Substitutions in a minibinder modelled against Arabidopsis EXL6

An arginine beside an exposed strand edge marked the binding site on Protein EXORDIUM-like 6 (EXL6) of Arabidopsis thaliana. Nearby loops presented methionine, tyrosine and phenylalanine side chains to a 98-residue minibinder.

Target sequence: REPPSQIPNGTLDLSLLWYGQFTPTQKERVHDFIESLNFDAKEGLDPKVSAWWKVVESYQERFEVKDIYRQKKSNRTVAPRIKVKVVRSYVDEKMKYGKELTMGNGEKLVETAIGNMSKVVPVVLLSAQVRAHGVGFCDGTCQHNALAKIKGQKEPRRYIMVSNPEVECPGECAWPFHTADKGPRGMTYQPASGEVGADALVIQLATGLADLATNPDLTKSLFKSETTPYNDDVKKNHESSSMYIVDPATKCTRVFGSGAFPGFTGRIRVDPITGGAFNSHGINHLKFLIPSIWDPKTKSCWTPM

Starting binder sequence: DKITVTVRVTDEGRTKTFKFTVDSPEEMREIMERIREIIEEMNPREVEITIHTSDPELAFMFALEMVEMFRRMGFTEIYIHYKITNGKLTVEVEGERD

In silico complex, binder last:
Amino acid sequence: REPPSQIPNGTLDLSLLWYGQFTPTQKERVHDFIESLNFDAKEGLDPKVSAWWKVVESYQERFEVKDIYRQKKSNRTVAPRIKVKVVRSYVDEKMKYGKELTMGNGEKLVETAIGNMSKVVPVVLLSAQVRAHGVGFCDGTCQHNALAKIKGQKEPRRYIMVSNPEVECPGECAWPFHTADKGPRGMTYQPASGEVGADALVIQLATGLADLATNPDLTKSLFKSETTPYNDDVKKNHESSSMYIVDPATKCTRVFGSGAFPGFTGRIRVDPITGGAFNSHGINHLKFLIPSIWDPKTKSCWTPM
Amino acid sequence: DKITVTVRVTDEGRTKTFKFTVDSPEEMREIMERIREIIEEMNPREVEITIHTSDPELAFMFALEMVEMFRRMGFTEIYIHYKITNGKLTVEVEGERD
């Protein structure tokens, strides 16, 4: 039997687990970003965070097989919406497993985030004090999408783990709000929220959500080579006997606007009031800098500008 | 390598272009002052400032200075765009105001 989809009826229910200490700005920024994914009001300012999310949603056109869409036939359109909601937010400031997480302890946090909820996607957010081992943080990745076996459940559960890279590897995972490990020294932008750790966290969460939503079961048999992202470095982490799929947001890592190249974000805007760098708008006229995502229709990284 | 700076000021569909060639980074402050003077005198609604250089840190520092100038002058739309053409870096900073 195929496992049940974690995006049933076009809804992505998130269970957030905040591991360690976070500022109010970090928490607000993440919640505001998630709400902005759903925000498509006509009076909202363009380009919108939700326009970026629509590129993610367009991947559902490719997966009209039941693994993405559990409903048989519904009143769905060709490009169904994916509504994102936070249905639980749990805070562990005491860091039950300490500041050094093993893979096993990380999976126990996933279990805690899931609780008794059968259809949520757990998102474990790690504060700046925390190091998670075996995940590859600070070694080419700043967010982790994986499957965990949960005791008492017949199917493995998809989860996202997001590092807050302010202290451990800011040149890799807090760029462009911190000097990059590669590229021009001193090249940084101001975060629109005023906190590096808040806006960098949003970048990594956005990547994780996009990669999850475009490949929810971590399967390679669903994608063709012509639609596969160009990042060949990722193929080593997947089964050799199936088609390799490079996650669409990961393929566009460090691209924030048109004309990006190593060490440079591409075209971006600067808020004249705060000096913060951004490329999109969310709820309440909030400004976000979000990463690009591969658009298979144009065969390029989709950028807000 | 020479550093070139192009300033395009536009008002009501009419554009004027000013070009500067700089032999050293030390001359950049003088160019930034000249740009400020041009914008103050002409009071344009749109300004595009382009720097061509092989020094990306200089280009970025220049871009940030122009952004700060635009903010002080009341520009409400501010953009930064980097391009590489034939191995040479071009940085454009654009400002618009009413």

All structures and effects on binding described here were computed predictions, plausible but never measured.

Binder strand 4 paired with the target through backbone hydrogen bonds to Ile268 and Val270, placing its side chains against that arginine, Arg267, and against Arg269. Binder helix 2 lay along the target loop from Pro184 to Tyr189. Throughout, residues numbered above 100 belong to the target and the rest to the binder. Each step altered the parent sequence, meaning the best design up to that point.

1. H81N and L89W altered strands 4 and 5. His81 had rested on Arg267 and hydrogen-bonded to the Ser258 backbone, while Leu89 lay against Phe261 and Phe264. In short, predicted binding was far worse, and the parent sequence was kept. Asn81 bonded to the Arg267 backbone instead, and Trp89 met the same phenylalanines. Either the lost link to Ser258 or the bulk of tryptophan may have been responsible.

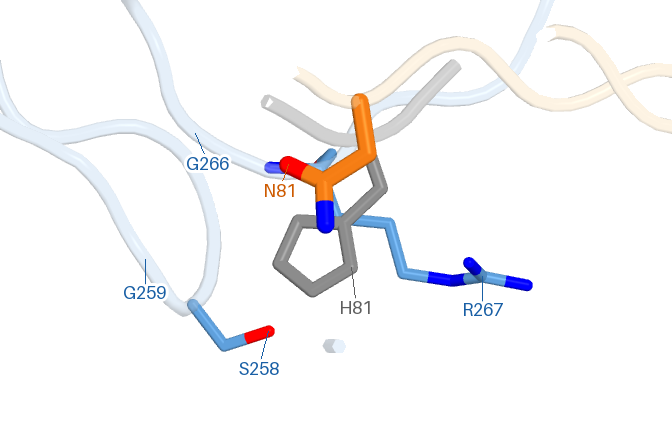
H81N, with the old side chain in gray, the new one in orange, and target Ser258, Gly259, Gly266 and Arg267 in blue. These views use one predicted model apiece and draw its polar contacts as dashes; some don't hold up in repeat predictions, and the text doesn't count them.

2. L64M and E65I changed helix 2, where Leu64 had grazed Thr188 and Glu65 had made no lasting contact. The modelled variant seemed to bind more strongly and became the parent sequence. Met64 only brushed Tyr189, and Ile65 stayed clear of the target, so the contacts did not explain the gain.

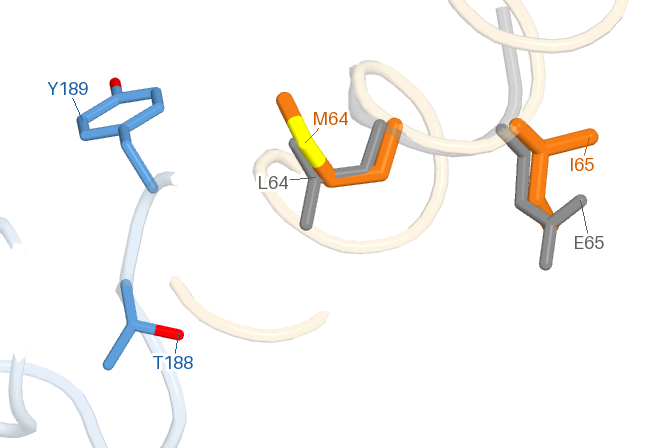
L64M and E65I with target Thr188 and Tyr189.

3. M61K and V67A replaced Met61, which had no stable target partner, and Val67, which leaned on Val270. Introduced into the parent sequence, they produced no net change in predicted binding and were dropped. Ala67 scarcely reached Val270, but Arg71 gained a hydrogen bond to the Asp271 backbone and Ile80 settled against Ile268, perhaps compensating for the smaller side chain.

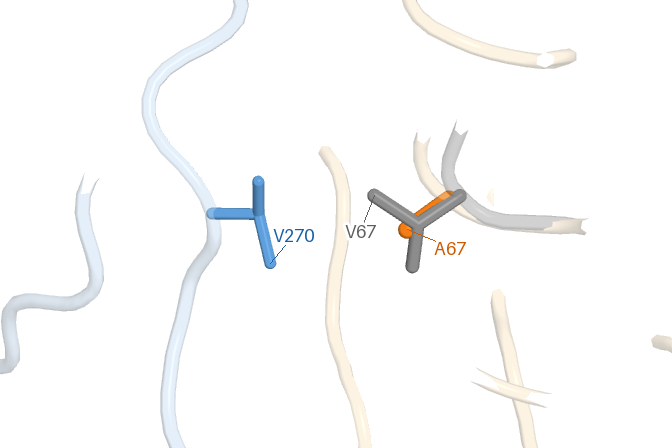
V67A beside target Val270.

4. F60M and M61K changed neighbouring helix residues. Phe60 had covered the loop from Gly186 to Tyr189, while Met61 stood free of the target. When the pair was introduced, predicted binding weakened, and the parent sequence stood. Met60 reached only Gly186 and Met187, Lys61 found no partner, and Glu77 lost its salt bridge to Arg269. Reduced coverage of the loop was a possible cause in this combination.

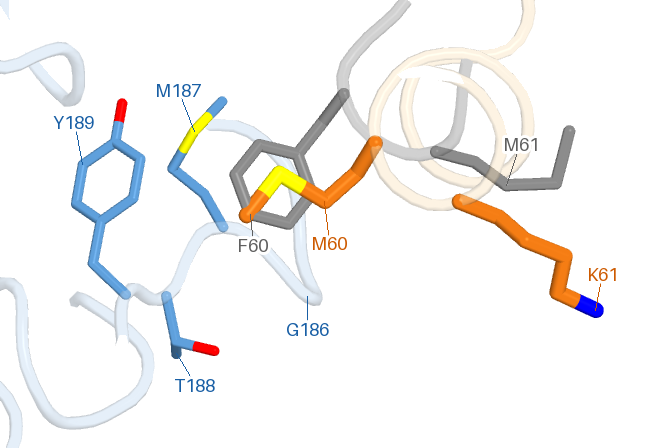
F60M and M61K along target Gly186 to Tyr189.

5. F60L and I80Y replaced the same loop-covering ring and Ile80, which had paired with the Ile268 backbone and touched Val270. This binder was predicted to underperform the parent sequence by a wide margin and was discarded. It could not be placed reliably on the target. A tyrosine may have crowded the strand pairing, although the leucine could not be excluded as the cause.

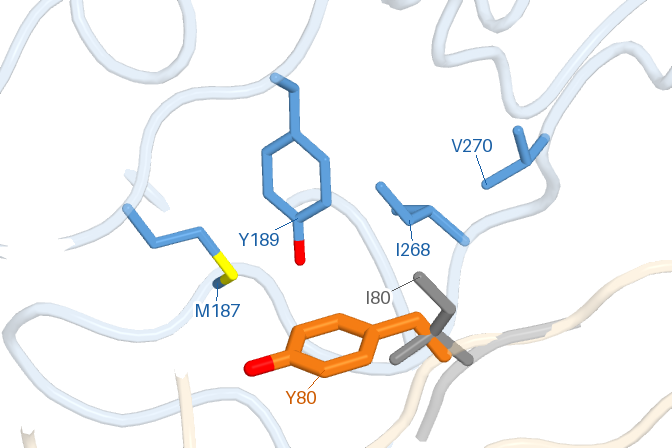
I80Y with target Met187, Tyr189, Ile268 and Val270.

6. I78V and H81E both fell in strand 4. Ile78 had contacted Val270 and Pro272, and His81 had bonded to Ser258 while lying against Gly266 and Arg267. The prediction, in brief, was much poorer binding, and neither was retained. Val78 kept its backbone bond to Val270 but lost Pro272. Glu81 formed a salt bridge with Arg267 but gave up Ser258 and Gly266. As in step 1, a large loss accompanied removal of His81, suggesting that its fit mattered, though neither step isolated it.

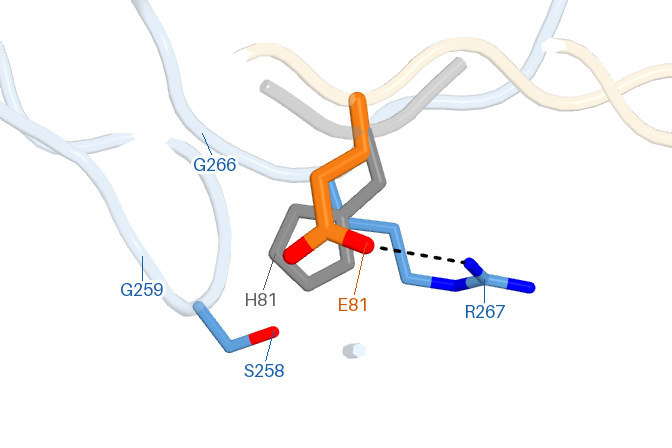
H81E among target Ser258, Gly259, Gly266 and Arg267.

7. M64L and Y82I replaced Met64, in glancing contact with Tyr189, and Tyr82, which had lain against Met187, Phe261 and Phe264. The variant appeared in the prediction to bind slightly more strongly and became the parent sequence. Leu64 now sat against Tyr189, Ile82 touched only Phe264, and Leu89 lost its contact with that ring. A compact, beta-branched residue may have suited strand 4 despite its shorter reach.

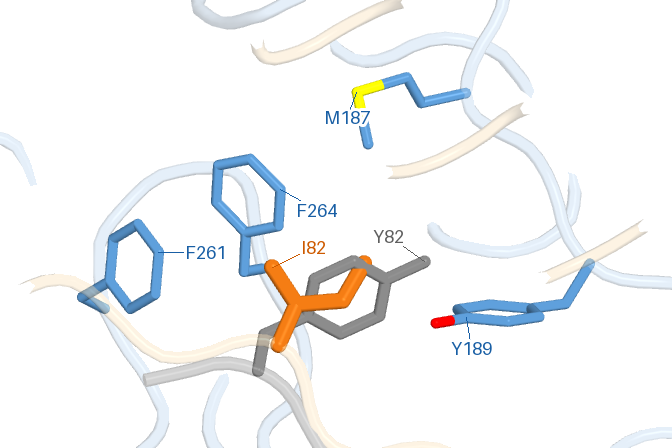
Y82I with target Met187, Tyr189, Phe261 and Phe264.

8. M61K and L64M altered Met61, still without a target partner, and Leu64, which rested on Tyr189. Together they produced essentially no change in computed binding and were not carried forward. Met64 kept the Tyr189 contact and Lys61 made none, while the Glu77 salt bridge to Arg269 disappeared. Either hydrophobic side chain at position 64 seemed able to serve the tyrosine.

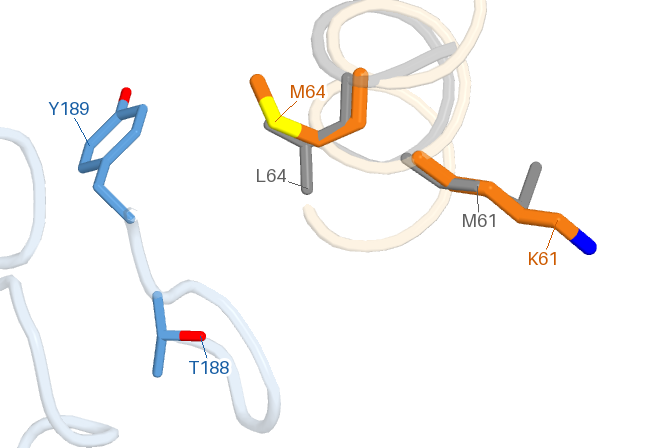
L64M and M61K with target Thr188 and Tyr189.

9. F60M and I65E replaced Phe60, which had spanned Met187 to Tyr189, and Ile65, which lay off the interface. When they entered the parent sequence, predicted binding improved slightly, and both were kept. Met60 held the ring's contacts and added Pro184, while Met61 and Leu64 both reached Met187. A flexible chain may have let the helix settle closer to the loop. The contrast with step 4 suggested that Met60 depended on its surroundings, which now included Met61 and Ile82.

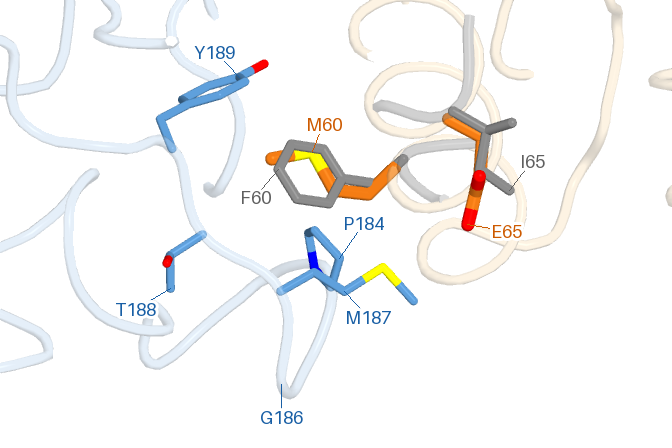
F60M and I65E with target Pro184 and Gly186 to Tyr189.

10. M60F and M61K were made next, where Met60 had touched Pro184 and Met187 to Tyr189, and Met61 had touched Met187. The predicted outcome was a decline, leaving the parent sequence in place. Phe60 exchanged Pro184 for Gly186, Lys61 did not hold Met187, Leu64 lost Met187 and Tyr189, and Pro56 left Phe264. The pair apparently loosened the hydrophobic fit along the helix.

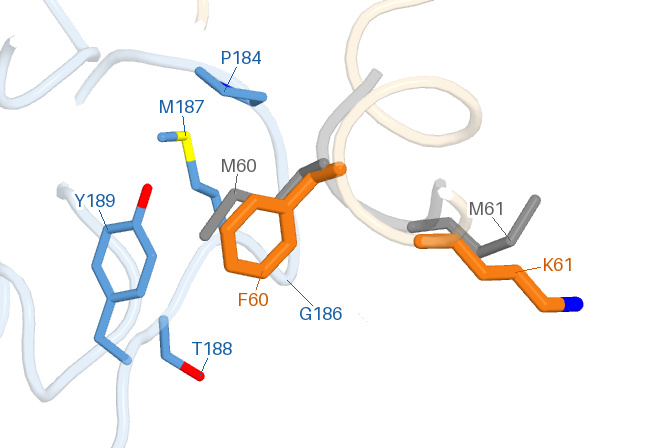
M60F and M61K with target Pro184 and Gly186 to Tyr189.

11. L64M, E65I, V67A, E77W and Y79E came together. In the helix, Leu64 had touched Met187 and Tyr189, Val67 had touched Val270, and Glu65 had no partner. In the strand, Glu77 had formed a salt bridge with Arg269, and Tyr79 had lain on Arg267, Arg269 and Met305. This binder was predicted to outbind the parent sequence slightly and replaced it. Met64 and Ala67 preserved the helix contacts, and Ile65 grazed Met187. Trp77 lay against Arg269, while Glu79 kept the tyrosine's partners and took over from binder Glu94 in a salt bridge to Arg267. His81 also gained a hydrogen bond to Arg267. Arginine pairs well with both carboxylates and aromatic faces, which may explain the gain, but no single substitution could be credited.

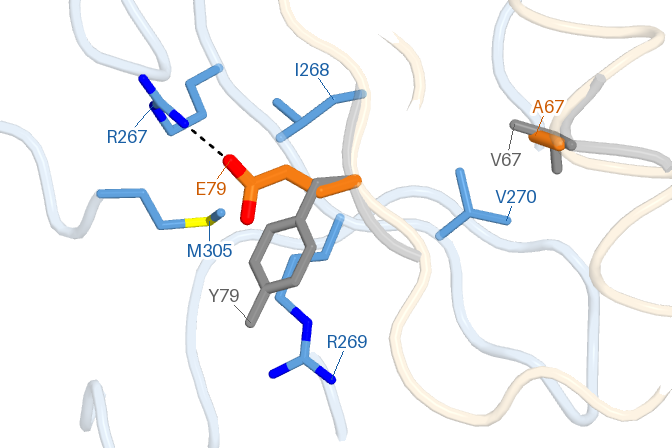
Y79E and V67A with target Arg267 to Val270 and Met305.

12. I65E and I82Y restored two starting residues. Ile65 had skimmed Met187, and Ile82 had rested on Phe264. In short, binding was expected to be worse, and the parent sequence was retained. Tyr82 hydrogen-bonded to Tyr189 and touched Phe261, Phe264 and Gly266, but Met61, Met64 and the new Glu65 all lacked contact with Met187. The larger ring may have gained its contacts at the expense of the helix.

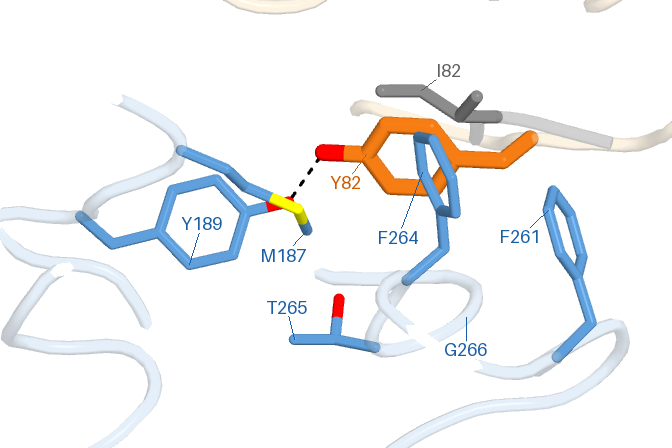
I82Y with target Met187, Tyr189, Phe261, Phe264 and Gly266.

13. E57S alone shortened Glu57, which had lain against Pro184 and Arg185 and hydrogen-bonded to the Arg185 backbone. The modelled variant seemed to bind far less strongly than the parent sequence and was set aside. No dependable binding arrangement emerged. Serine was probably too short to make the same contacts, implying that Glu57 anchored this end of the helix.

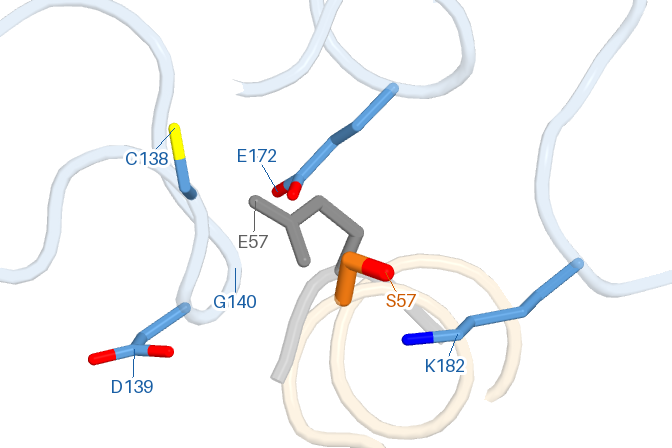
E57S, with the old binder laid onto the new pose, near target Cys138, Asp139, Gly140, Glu172 and Lys182.

14. M61K and I82Y replaced Met61, then on Met187, and Ile82, on Phe264. Introduced into the parent sequence, they produced a large loss in predicted binding and were rejected. Tyr82 made the same contacts as in step 12. However, neither Lys61 nor Met64 held Met187, Ala67 left Val270, and His81 lost its bond to Ser258. Tyrosine again seemed to disturb the fit elsewhere, possibly aggravated by the lysine.

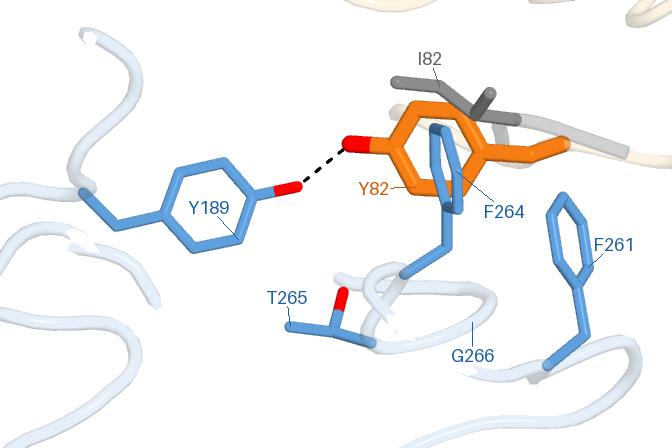
I82Y with target Tyr189, Phe261 and Phe264 to Gly266.

15. W77E, E79Y and I82Y returned strand 4 to its starting sequence. Trp77 had covered Arg269, Glu79 had paired with Arg267, and Ile82 had touched Phe264. The computed outcome was a steep decline, and the parent sequence stayed. Salt bridges from Glu77 to Arg269 and from Glu94 to Arg267 returned, Tyr79 kept the packing but not the charge pairing, and Tyr82 met Phe261 and Phe264. Meanwhile Pro56 lost Phe264, and Glu57 lost Pro184 and its bond to Arg185. The original strand seemed poorly matched to the altered helix.

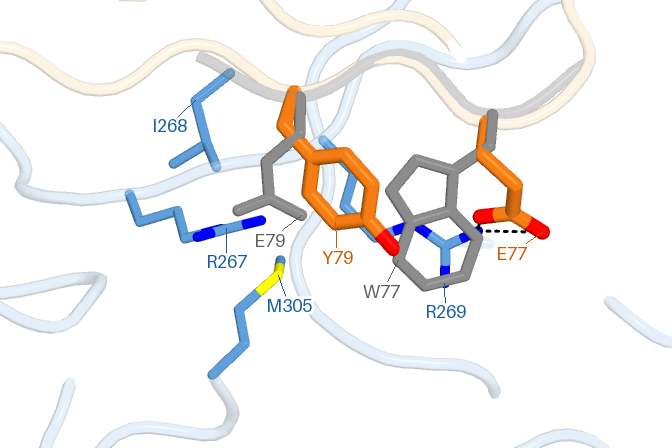
E79Y and W77E with target Arg267 to Arg269 and Met305.

16. M61K and I65E put charges in place of Met61, which lay on Met187, and Ile65, which only brushed it. This binder was predicted to roughly match the parent sequence and was not adopted. Lys61 and Glu65 kept similar contacts with Met187, presumably through their aliphatic stems. Their tolerance here pointed to I82Y as the main liability in steps 12 and 14.

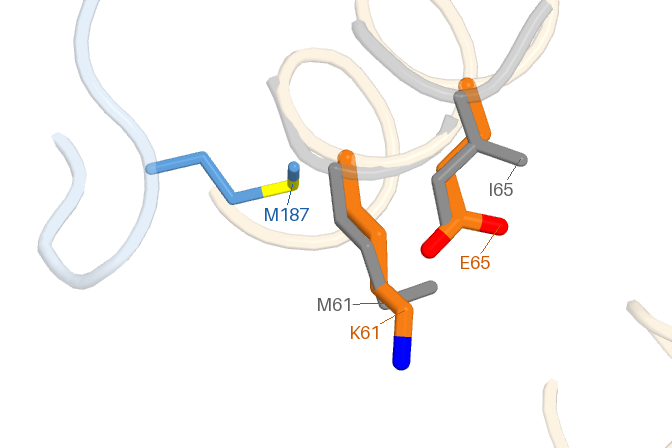
M61K and I65E beside target Met187.

The best design overall was that of step 11, which differed from the start by F60M, L64M, E65I, V67A, E77W, Y79E and Y82I. It was predicted to bind far better than the starting binder, with a confidently modelled interface.

Final binder sequence: DKITVTVRVTDEGRTKTFKFTVDSPEEMREIMERIREIIEEMNPREVEITIHTSDPELAMMFAMIMAEMFRRMGFTWIEIHIKITNGKLTVEVEGERD

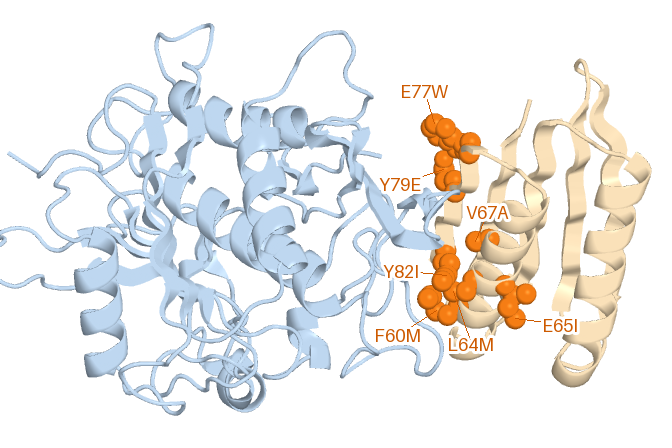
The final complex, with the target in pale blue, the binder in pale orange and side chains that differ from the start as orange spheres.

The predictions favored a binder strand whose Ile78 and Ile80 paired with the backbone of target Val270 and Ile268. Alongside them, His81 reached Ser258, a carboxylate at position 79 faced Arg267, and an aromatic side chain at 77 lay on Arg269, although these were tested only in combinations. At position 82 they favored compact isoleucine against Phe264, with Ile84 and Leu89 covering Phe261. On the helix they favored Glu57 at the Arg185 backbone and flexible hydrophobic residues at 60 and 64 against the loop from Pro184 to Tyr189, while Arg71 bonded to the backbone of Pro272 and Ile273. Positions 61, 65 and 67 were more tolerant. The clearest things to avoid were shortening Glu57 to serine and restoring tyrosine at 82, despite its wider contacts. Variants that replaced His81, or that combined tyrosine at 80 with leucine at 60, were also predicted to bind far worse.